Researcher: The target is a DUF1508 domain-containing protein from a Sphingobacteriales bacterium, possibly just one domain of it. The binder is an antibody Fv.

Target: MPIYRIVFANNTIVSCEEDTQNRPLNTDVYYEKDGQGRLMFAYIKAETFVEAVVMASDLMEQAAKSASLPSKERT

Starting binder: VH: EVQLEESGPELVRPGTSVKISCKASGYEFRRTMAGWVKQRPGHGFEWIGDILPVIGQTTNNEKFRGKAILTADTSSSTAYMQLSSLTSEDSAVYFCARILDPGEPLDYWGQGTSVTVSS VL: DIVLTQAAFSNPVTLGASASISCRSSKSLVDSHGKNLLYWYLQKPGQSPQLLIYQGSNRFSGAPDRFSGSGSGTDFTLRISRVEAEDVGVYYCAQGLDDSYTFGGGTKLEIK

This is the structural model for those sequences.
């Protein structure tokens, strides 16, 4: 199954290219976030380019839903 | 059943703009590319570009740079093409078509929208 | 740009005979997965194009089995066995390499 590398910027997908280095993945999706919790890139196992883009879009939607509430300290 | 229904014929003046719609049904529009093609009577076809609605990303033929803008509305399953600064060279039939993935054919086509630019 | 070349007219055929339509590409149409990104369309008078063949030789859903595609790389042929009156129209080859599409000039099928 092909692996696609997706690059994110400003909560948008800026590129999606098939990874030709045959990188082994233990899961269907691997991703990393920056220090502000924004997605930086992902590696996604998918049969087609469009499928990879749809999975990346779903990943961005999930990341937005899991944003934590601001922490609040009490003394 | 896959269907693409385009908006009706347009008779327009030079220098104006027109927006053609393409309403899709029978498949998941959000997750499927929509392509646009120009045919002048007695001429072949020219690919204008395509769009993936879920993210709004387009691939555009350089020949139509500044001429055609592609958009999509996933809530209405409708793709749009706006043509600007119209001239007689833009008089043609414009088709929308479904593309399942890059490198796949335009498999199902709309009925075509005739645009006539006249002074 | 990839240029697809077709003759403007086929050799005239009688009903029930076979016809062949050629398409030549200026560049190999083989993608990184070994697929020939070449398609065949029929546009009947007053109609939208219909996809007949994709990837050089695969028949699209609903295309009659008397249509077949062959060839690879730069030279491709659409063959029509047992030509029927409904087959009249213009046949276009098209390619989808490098995230773009180009079309041949079309070949009009002639019945004699």

Where is the site?

Modeller: Mainly on a target helix carrying Phe49, Val50, Val53, Val54, Ser57 and Asp58, with Thr48 in the preceding loop and Ile13 and Glu18 on strands. Numbering runs sequentially along each chain, without an antibody scheme. All structures and outcomes here are computed, not measured. Each variant is compared with the reference, the best design so far.

Researcher: Heavy Ile55 in CDR-H2 rests on target Val53. Heavy Asp101 in CDR-H3 lies against target Thr48, Phe49 and Val50, hydrogen-bonding to the backbone of the latter two. Is I55A with D101T likely to make the binder stickier?

Modeller: No, likely less sticky, and no reliable pose emerges. Alanine offers less nonpolar surface and threonine lacks the carboxylate, so either could be responsible.

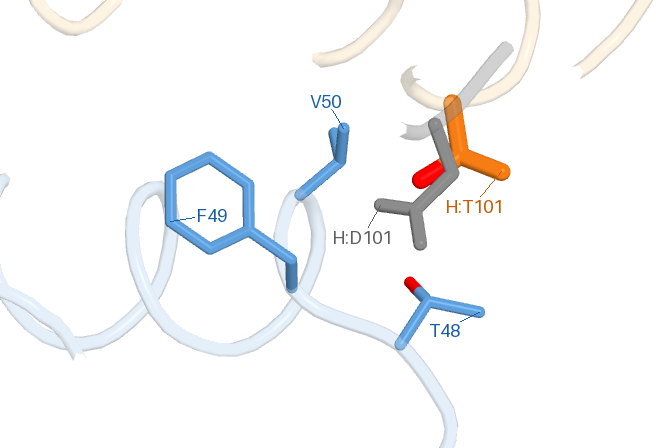
Heavy D101T beside target Thr48, Phe49 and Val50, with the old side chain gray, the new one orange and target residues blue. Only one of the repeated predictions is pictured each time, with dashes for its possible hydrogen bonds; the text follows the consensus of the predictions, so the two can differ.

Researcher: If heavy D101I alone replaced that backbone-bonding aspartate, would binding suffer?

Modeller: Yes, it is predicted to, and the pose is uncertain. Asp101 probably caps the exposed backbone NH groups at the start of the target helix, which isoleucine's side chain cannot do.

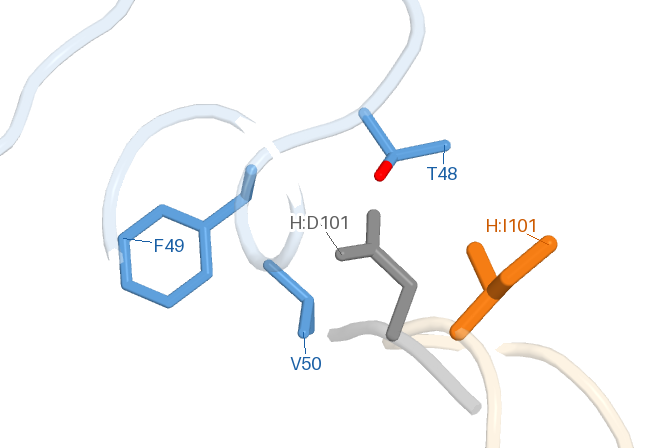
Heavy D101I beside target Thr48, Phe49 and Val50.

Researcher: Heavy Arg30 in CDR-H1 forms a salt bridge with target Asp58, and heavy Leu52 in CDR-H2 covers target Val50 and Val53. Does R30K with L52D outperform the reference?

Modeller: No, it underperforms in the prediction, with no dependable pose. Lysine has less reach, and aspartate brings charge to a greasy patch; their effects can't be separated.

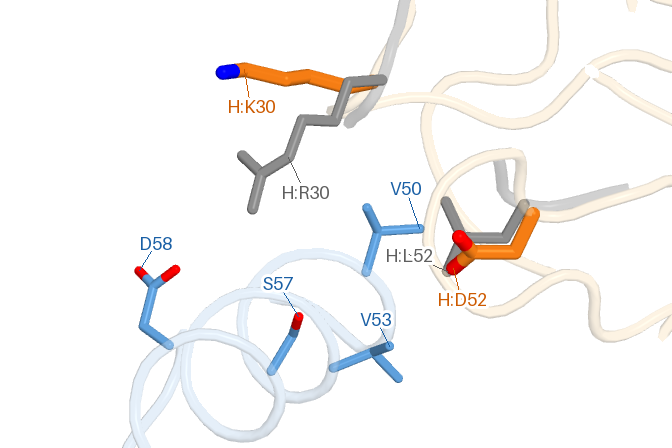
Heavy R30K and L52D laid onto the earlier design's pose, near target Val50, Val53, Ser57 and Asp58.

Researcher: Heavy Arg31 leans on target Val54, while heavy Val54 only grazes target Val53, Val54 and Ser57. Should I worry about heavy R31K with V54I?

Modeller: No, predicted binding improves greatly, and this becomes the reference. Heavy Lys31 still meets target Val54, heavy Ile54 settles against target Val54 and Ser57, and heavy Asp101 stops packing on target Val50. This pair alone can't show which change helps.

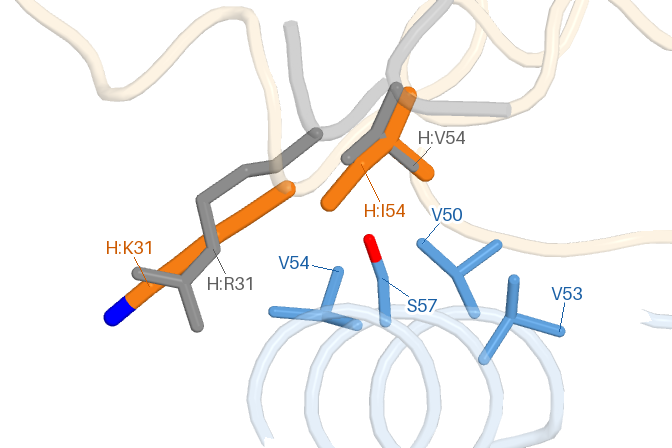
Heavy V54I and R31K near target Val50, Val53, Val54 and Ser57.

Researcher: Heavy R30P replaces the partner of target Asp58, and heavy L52A trims the leucine over target Val50 and Val53. Where does that variant land?

Modeller: Far below the reference in predicted binding, without a trustworthy pose. Proline cannot make the salt bridge and alanine covers less of the valines, so both may cost something.

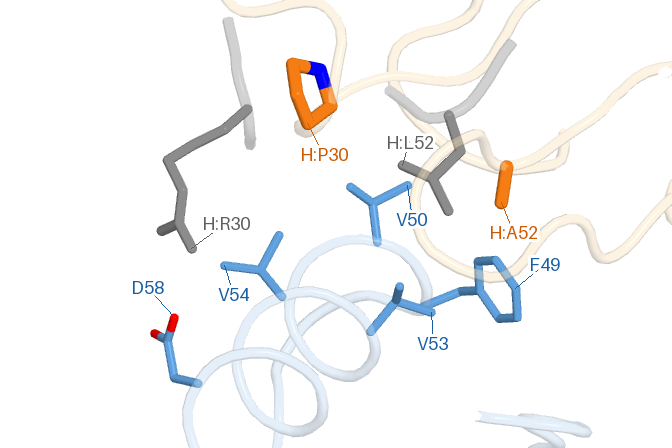
Heavy L52A and R30P near target Val50, Val53 and Asp58.

Researcher: What would you expect from heavy L52I with D101Y, changing the leucine on those valines and the aspartate bonded to the target backbone?

Modeller: Expect much weaker binding. The pose is unresolved. Isoleucine stays nonpolar but branches differently, and tyrosine seems a bulky, uncharged substitute at the helix tip.

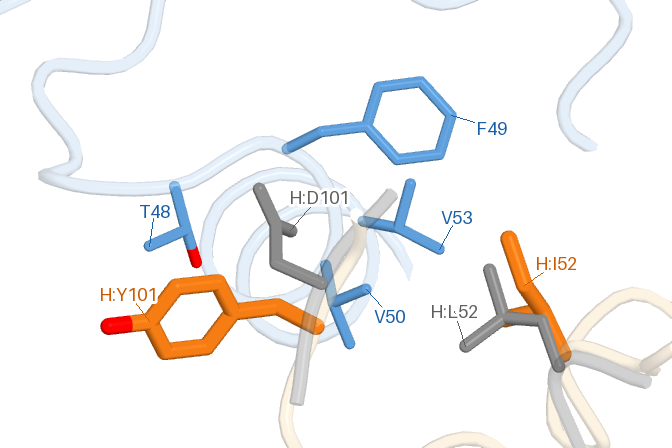
Heavy D101Y and L52I near target Thr48, Phe49, Val50 and Val53.

Researcher: At the same two contacts, is heavy L52Q with D101H likely to be stickier?

Modeller: No, likely less sticky. Heavy Gln52 shifts to target Phe49, which heavy Pro102 leaves. Heavy His101 hydrogen-bonds to target Thr48 and lies against it and Glu51. Heavy Arg30, Ile54 and Ile55 gain contacts with target Ser57, Val53 and Ile13, respectively. These apparently don't repay the lost backbone bonds and leucine packing.

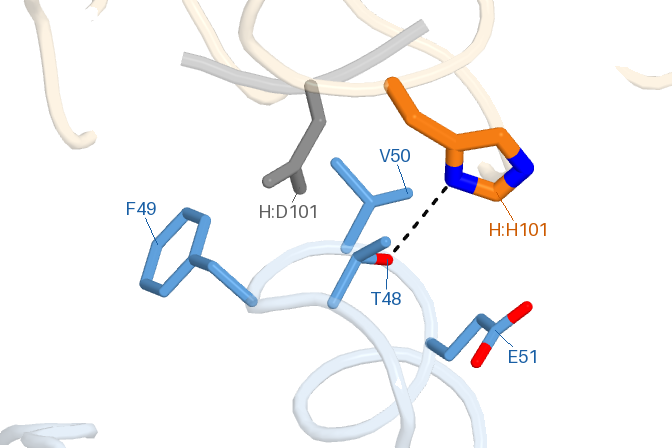
Heavy D101H near target Thr48, Phe49, Val50 and Glu51.

Researcher: Heavy Lys31 touches target Val54, and heavy Asp101 holds the helix tip. With K31V and D101S, would binding suffer?

Modeller: Yes, severely in the prediction, and no pose is convincing. Both side chains get shorter and lose their charge, so the cause is ambiguous.

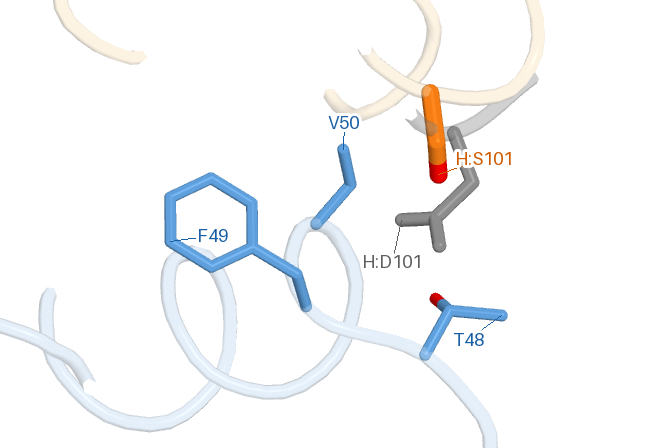
Heavy D101S beside target Thr48, Phe49 and Val50.

Researcher: Heavy Ile54 sits against target Val54 and Ser57. Does reverting it with I54V outperform the reference?

Modeller: Yes, it is predicted to, and it becomes the reference. Heavy Val54 keeps target Val54, and heavy Asp101 packs on target Val50 again, perhaps because the smaller residue lets the helix seat better. Only heavy R31K now differs from the start, so it accounts for the earlier gain, though its contacts don't explain why.

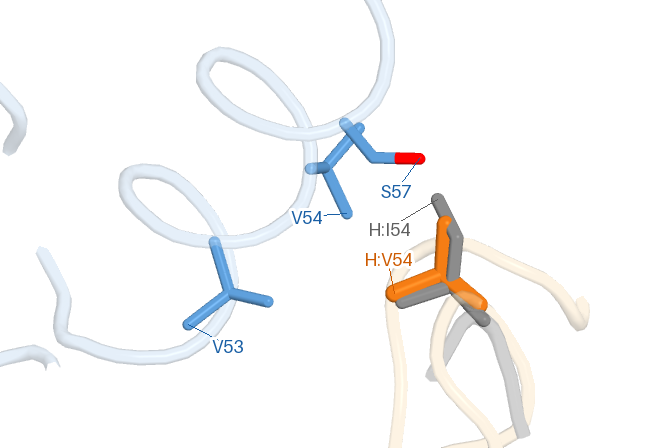
Heavy I54V near target Val53, Val54 and Ser57.

Researcher: Is heavy D101S on its own a concern, given the aspartate's bonds to target Phe49 and Val50?

Modeller: Yes, binding is predicted to worsen sharply. Serine still touches target Thr48 and Val50 but makes neither backbone bond. Being small and polar seems insufficient here.

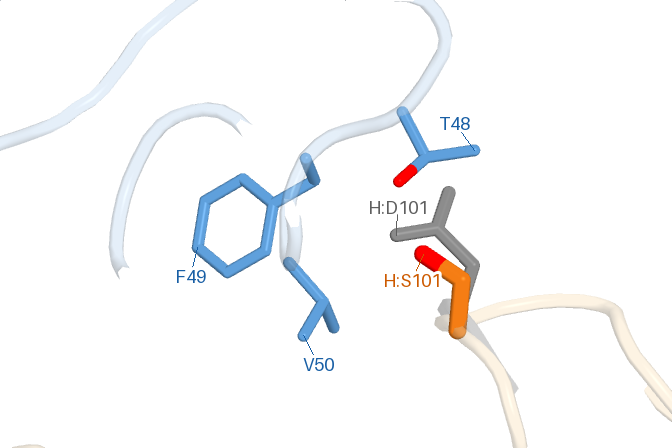
Heavy D101S beside target Thr48, Phe49 and Val50.

Researcher: Heavy Arg30 pairs with target Asp58, and heavy Ile55 contacts target Val53. Where does R30H with I55R land?

Modeller: Far below the reference, as modelled, with no settled pose. Histidine is shorter and mostly neutral, while arginine puts charge by a nonpolar contact. Either could matter.

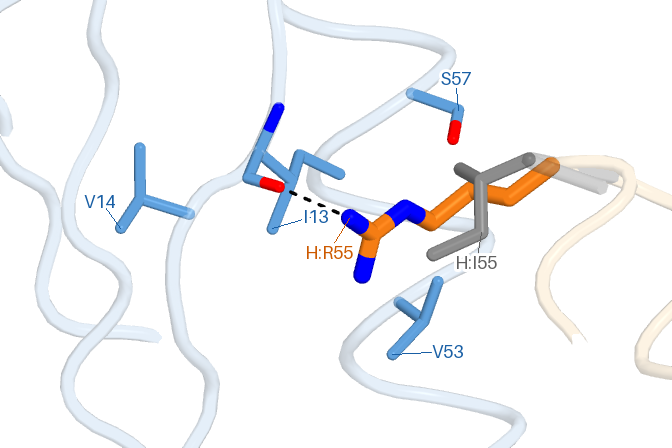
Heavy I55R near target Ile13, Val53 and Ser57.

Researcher: Heavy Pro53 has no lasting target contact. Light His33 in CDR-L1, initially hydrogen-bonded to target Glu18, now just brushes it. What would you expect from heavy P53I with light H33K?

Modeller: Expect stronger binding, probably; both changes join the reference. Light Lys33 forms a salt bridge with target Glu18. Heavy Ile53 makes no steady contact, but neighbouring heavy Val54 gains target Val53. The charge pair and a subtly adjusted loop are both plausible contributors.

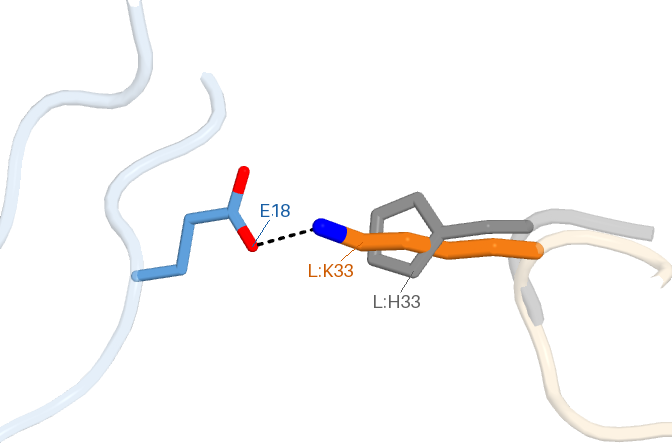
Light H33K beside target Glu18.

Researcher: Heavy Asp101 now packs against target Thr48 and Val50 and keeps its backbone bonds. Is D101Y alone likely to be stickier?

Modeller: No, likely far less sticky. Tyrosine touches the same residues but loses the hydrogen bonds, suggesting that packing cannot replace the helix cap.

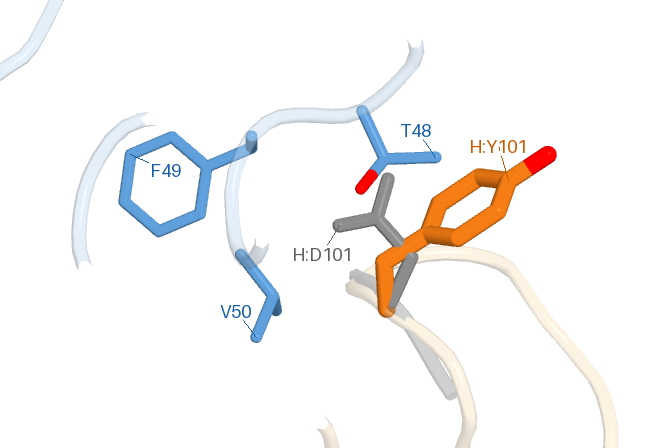
Heavy D101Y beside target Thr48, Phe49 and Val50.

Researcher: If heavy R30W replaced the arginine paired with target Asp58, would binding suffer?

Modeller: Yes, the predicted loss is large. Tryptophan lies on target Val54 instead, and the salt bridge is gone. This isolated change suggests the charge pair is worth more than extra nonpolar contact.

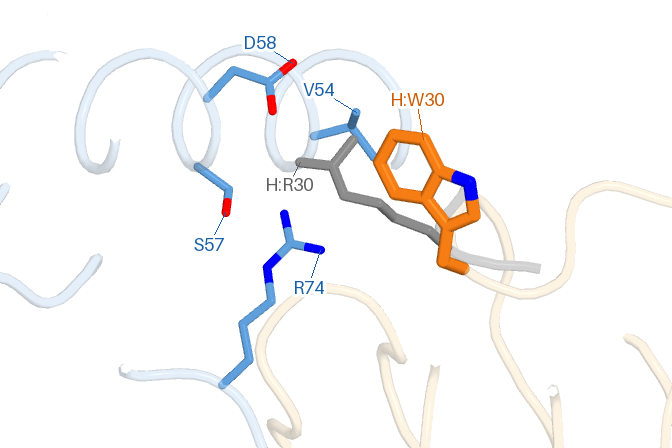
Heavy R30W near target Val54, Ser57 and Asp58.

Researcher: Heavy Val54 contacts target Val53 and Val54, and light Lys33 pairs with target Glu18. Does heavy V54P with light K33A outperform the reference?

Modeller: No, it is predicted to underperform. Proline adds target Val50, but alanine lets go of target Glu18. Heavy Lys31 also loses its packing on target Val54, and heavy Asp101 on target Val50. The missing bridge or a shifted fit could explain it.

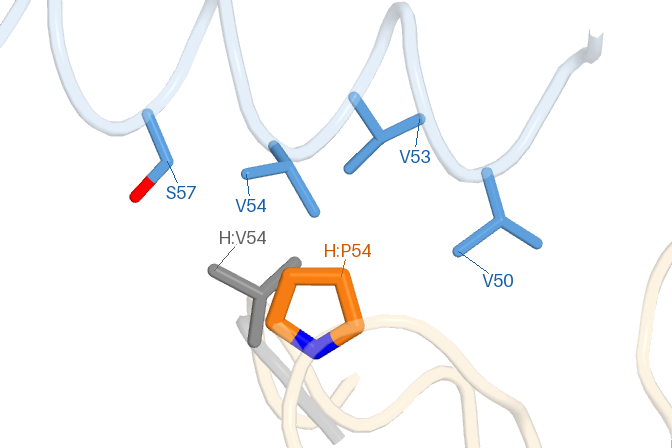
Heavy V54P near target Val50, Val53, Val54 and Ser57.

Researcher: Heavy Lys31 rests on target Val54. Should I worry about going back with K31R?

Modeller: No, it seems to leave predicted binding alone, and the reference keeps lysine. Arginine retains that contact and adds a salt bridge to target Glu51, without evident benefit. Lysine's earlier advantage apparently depends on the surrounding sequence.

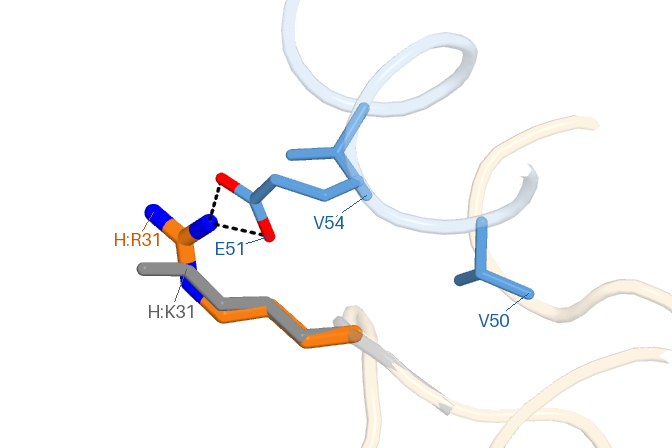
Heavy K31R near target Val50, Glu51 and Val54.

Researcher: Heavy Leu100 skims target Val50, next to the backbone bonds from heavy Asp101. Where does L100W with D101I land?

Modeller: Far below the reference in the prediction, and its placement is unclear. D101I was already unfavorable alone; tryptophan may add crowding, but that isn't isolated.

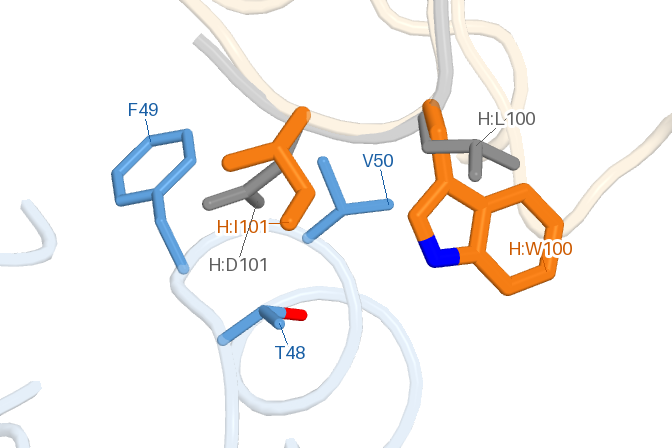
Heavy D101I and L100W near target Thr48, Phe49 and Val50.

Researcher: Heavy Leu52 covers target Val50 and Val53, and light Lys33 bridges to target Glu18. What would you expect from heavy L52W with light K33R?

Modeller: Expect weaker binding, likely. Tryptophan keeps both valines and reaches target Phe49, but arginine finds no stable contact, and heavy Asp101 stops packing on target Val50. The larger ring may disturb the fit, or the lost bridge may be the cost.

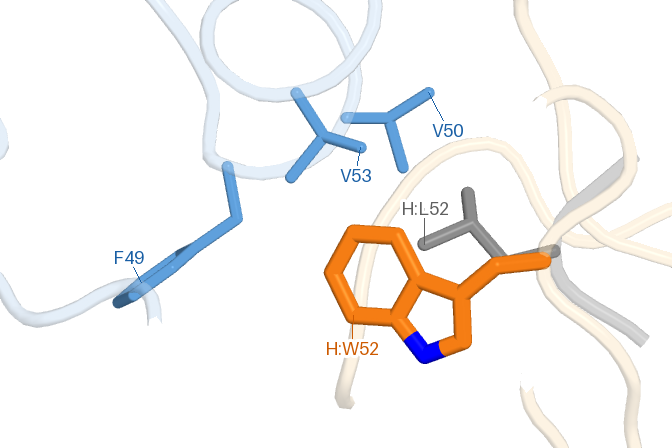
Heavy L52W near target Phe49, Val50 and Val53.

Researcher: Which design comes out best?

Modeller: The one carrying heavy R31K, heavy P53I and light H33K. It is predicted to bind far better than the start, with a confidently modelled interface.

Its sequence: VH: EVQLEESGPELVRPGTSVKISCKASGYEFRKTMAGWVKQRPGHGFEWIGDILIVIGQTTNNEKFRGKAILTADTSSSTAYMQLSSLTSEDSAVYFCARILDPGEPLDYWGQGTSVTVSS VL: DIVLTQAAFSNPVTLGASASISCRSSKSLVDSKGKNLLYWYLQKPGQSPQLLIYQGSNRFSGAPDRFSGSGSGTDFTLRISRVEAEDVGVYYCAQGLDDSYTFGGGTKLEIK

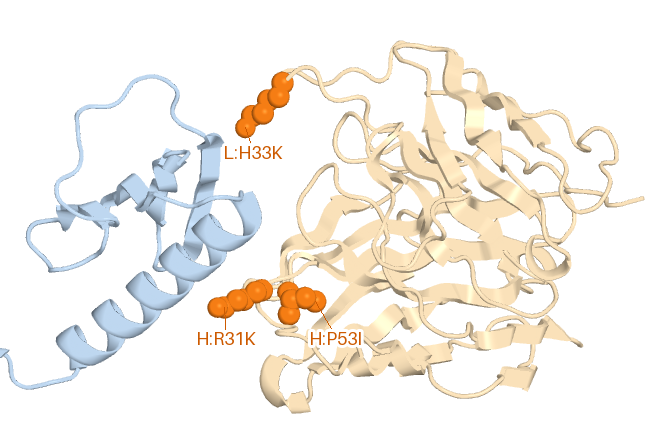
The whole final complex, with the target pale blue, the binder pale orange and side chains that differ from the start as orange spheres.

Researcher: So what does this target want from a binder?

Modeller: The predictions favor a nonpolar centre held between charged anchors. The clearest anchors are heavy Asp101, bonding to the backbone of target Phe49 and Val50, and heavy Arg30, pairing with target Asp58. Every variant replacing either fares worse.

Between them, heavy Met33, Leu52, Val54 and Ile55 cover the target's Val50, Val53 and Val54, while heavy Pro102 meets target Phe49. Moderate nonpolar side chains appear to suit this face, with valine preferred over isoleucine at heavy 54, though heavy 52 and 55 change only alongside other positions.

Heavy 31 favors lysine against target Val54, with arginine comparable in the final background. Light Lys33 supplies a partner for target Glu18, though its benefit is not separated from that of heavy Ile53. Above all, the predictions argue against trading the backbone bonds or salt bridges for more bulk or packing.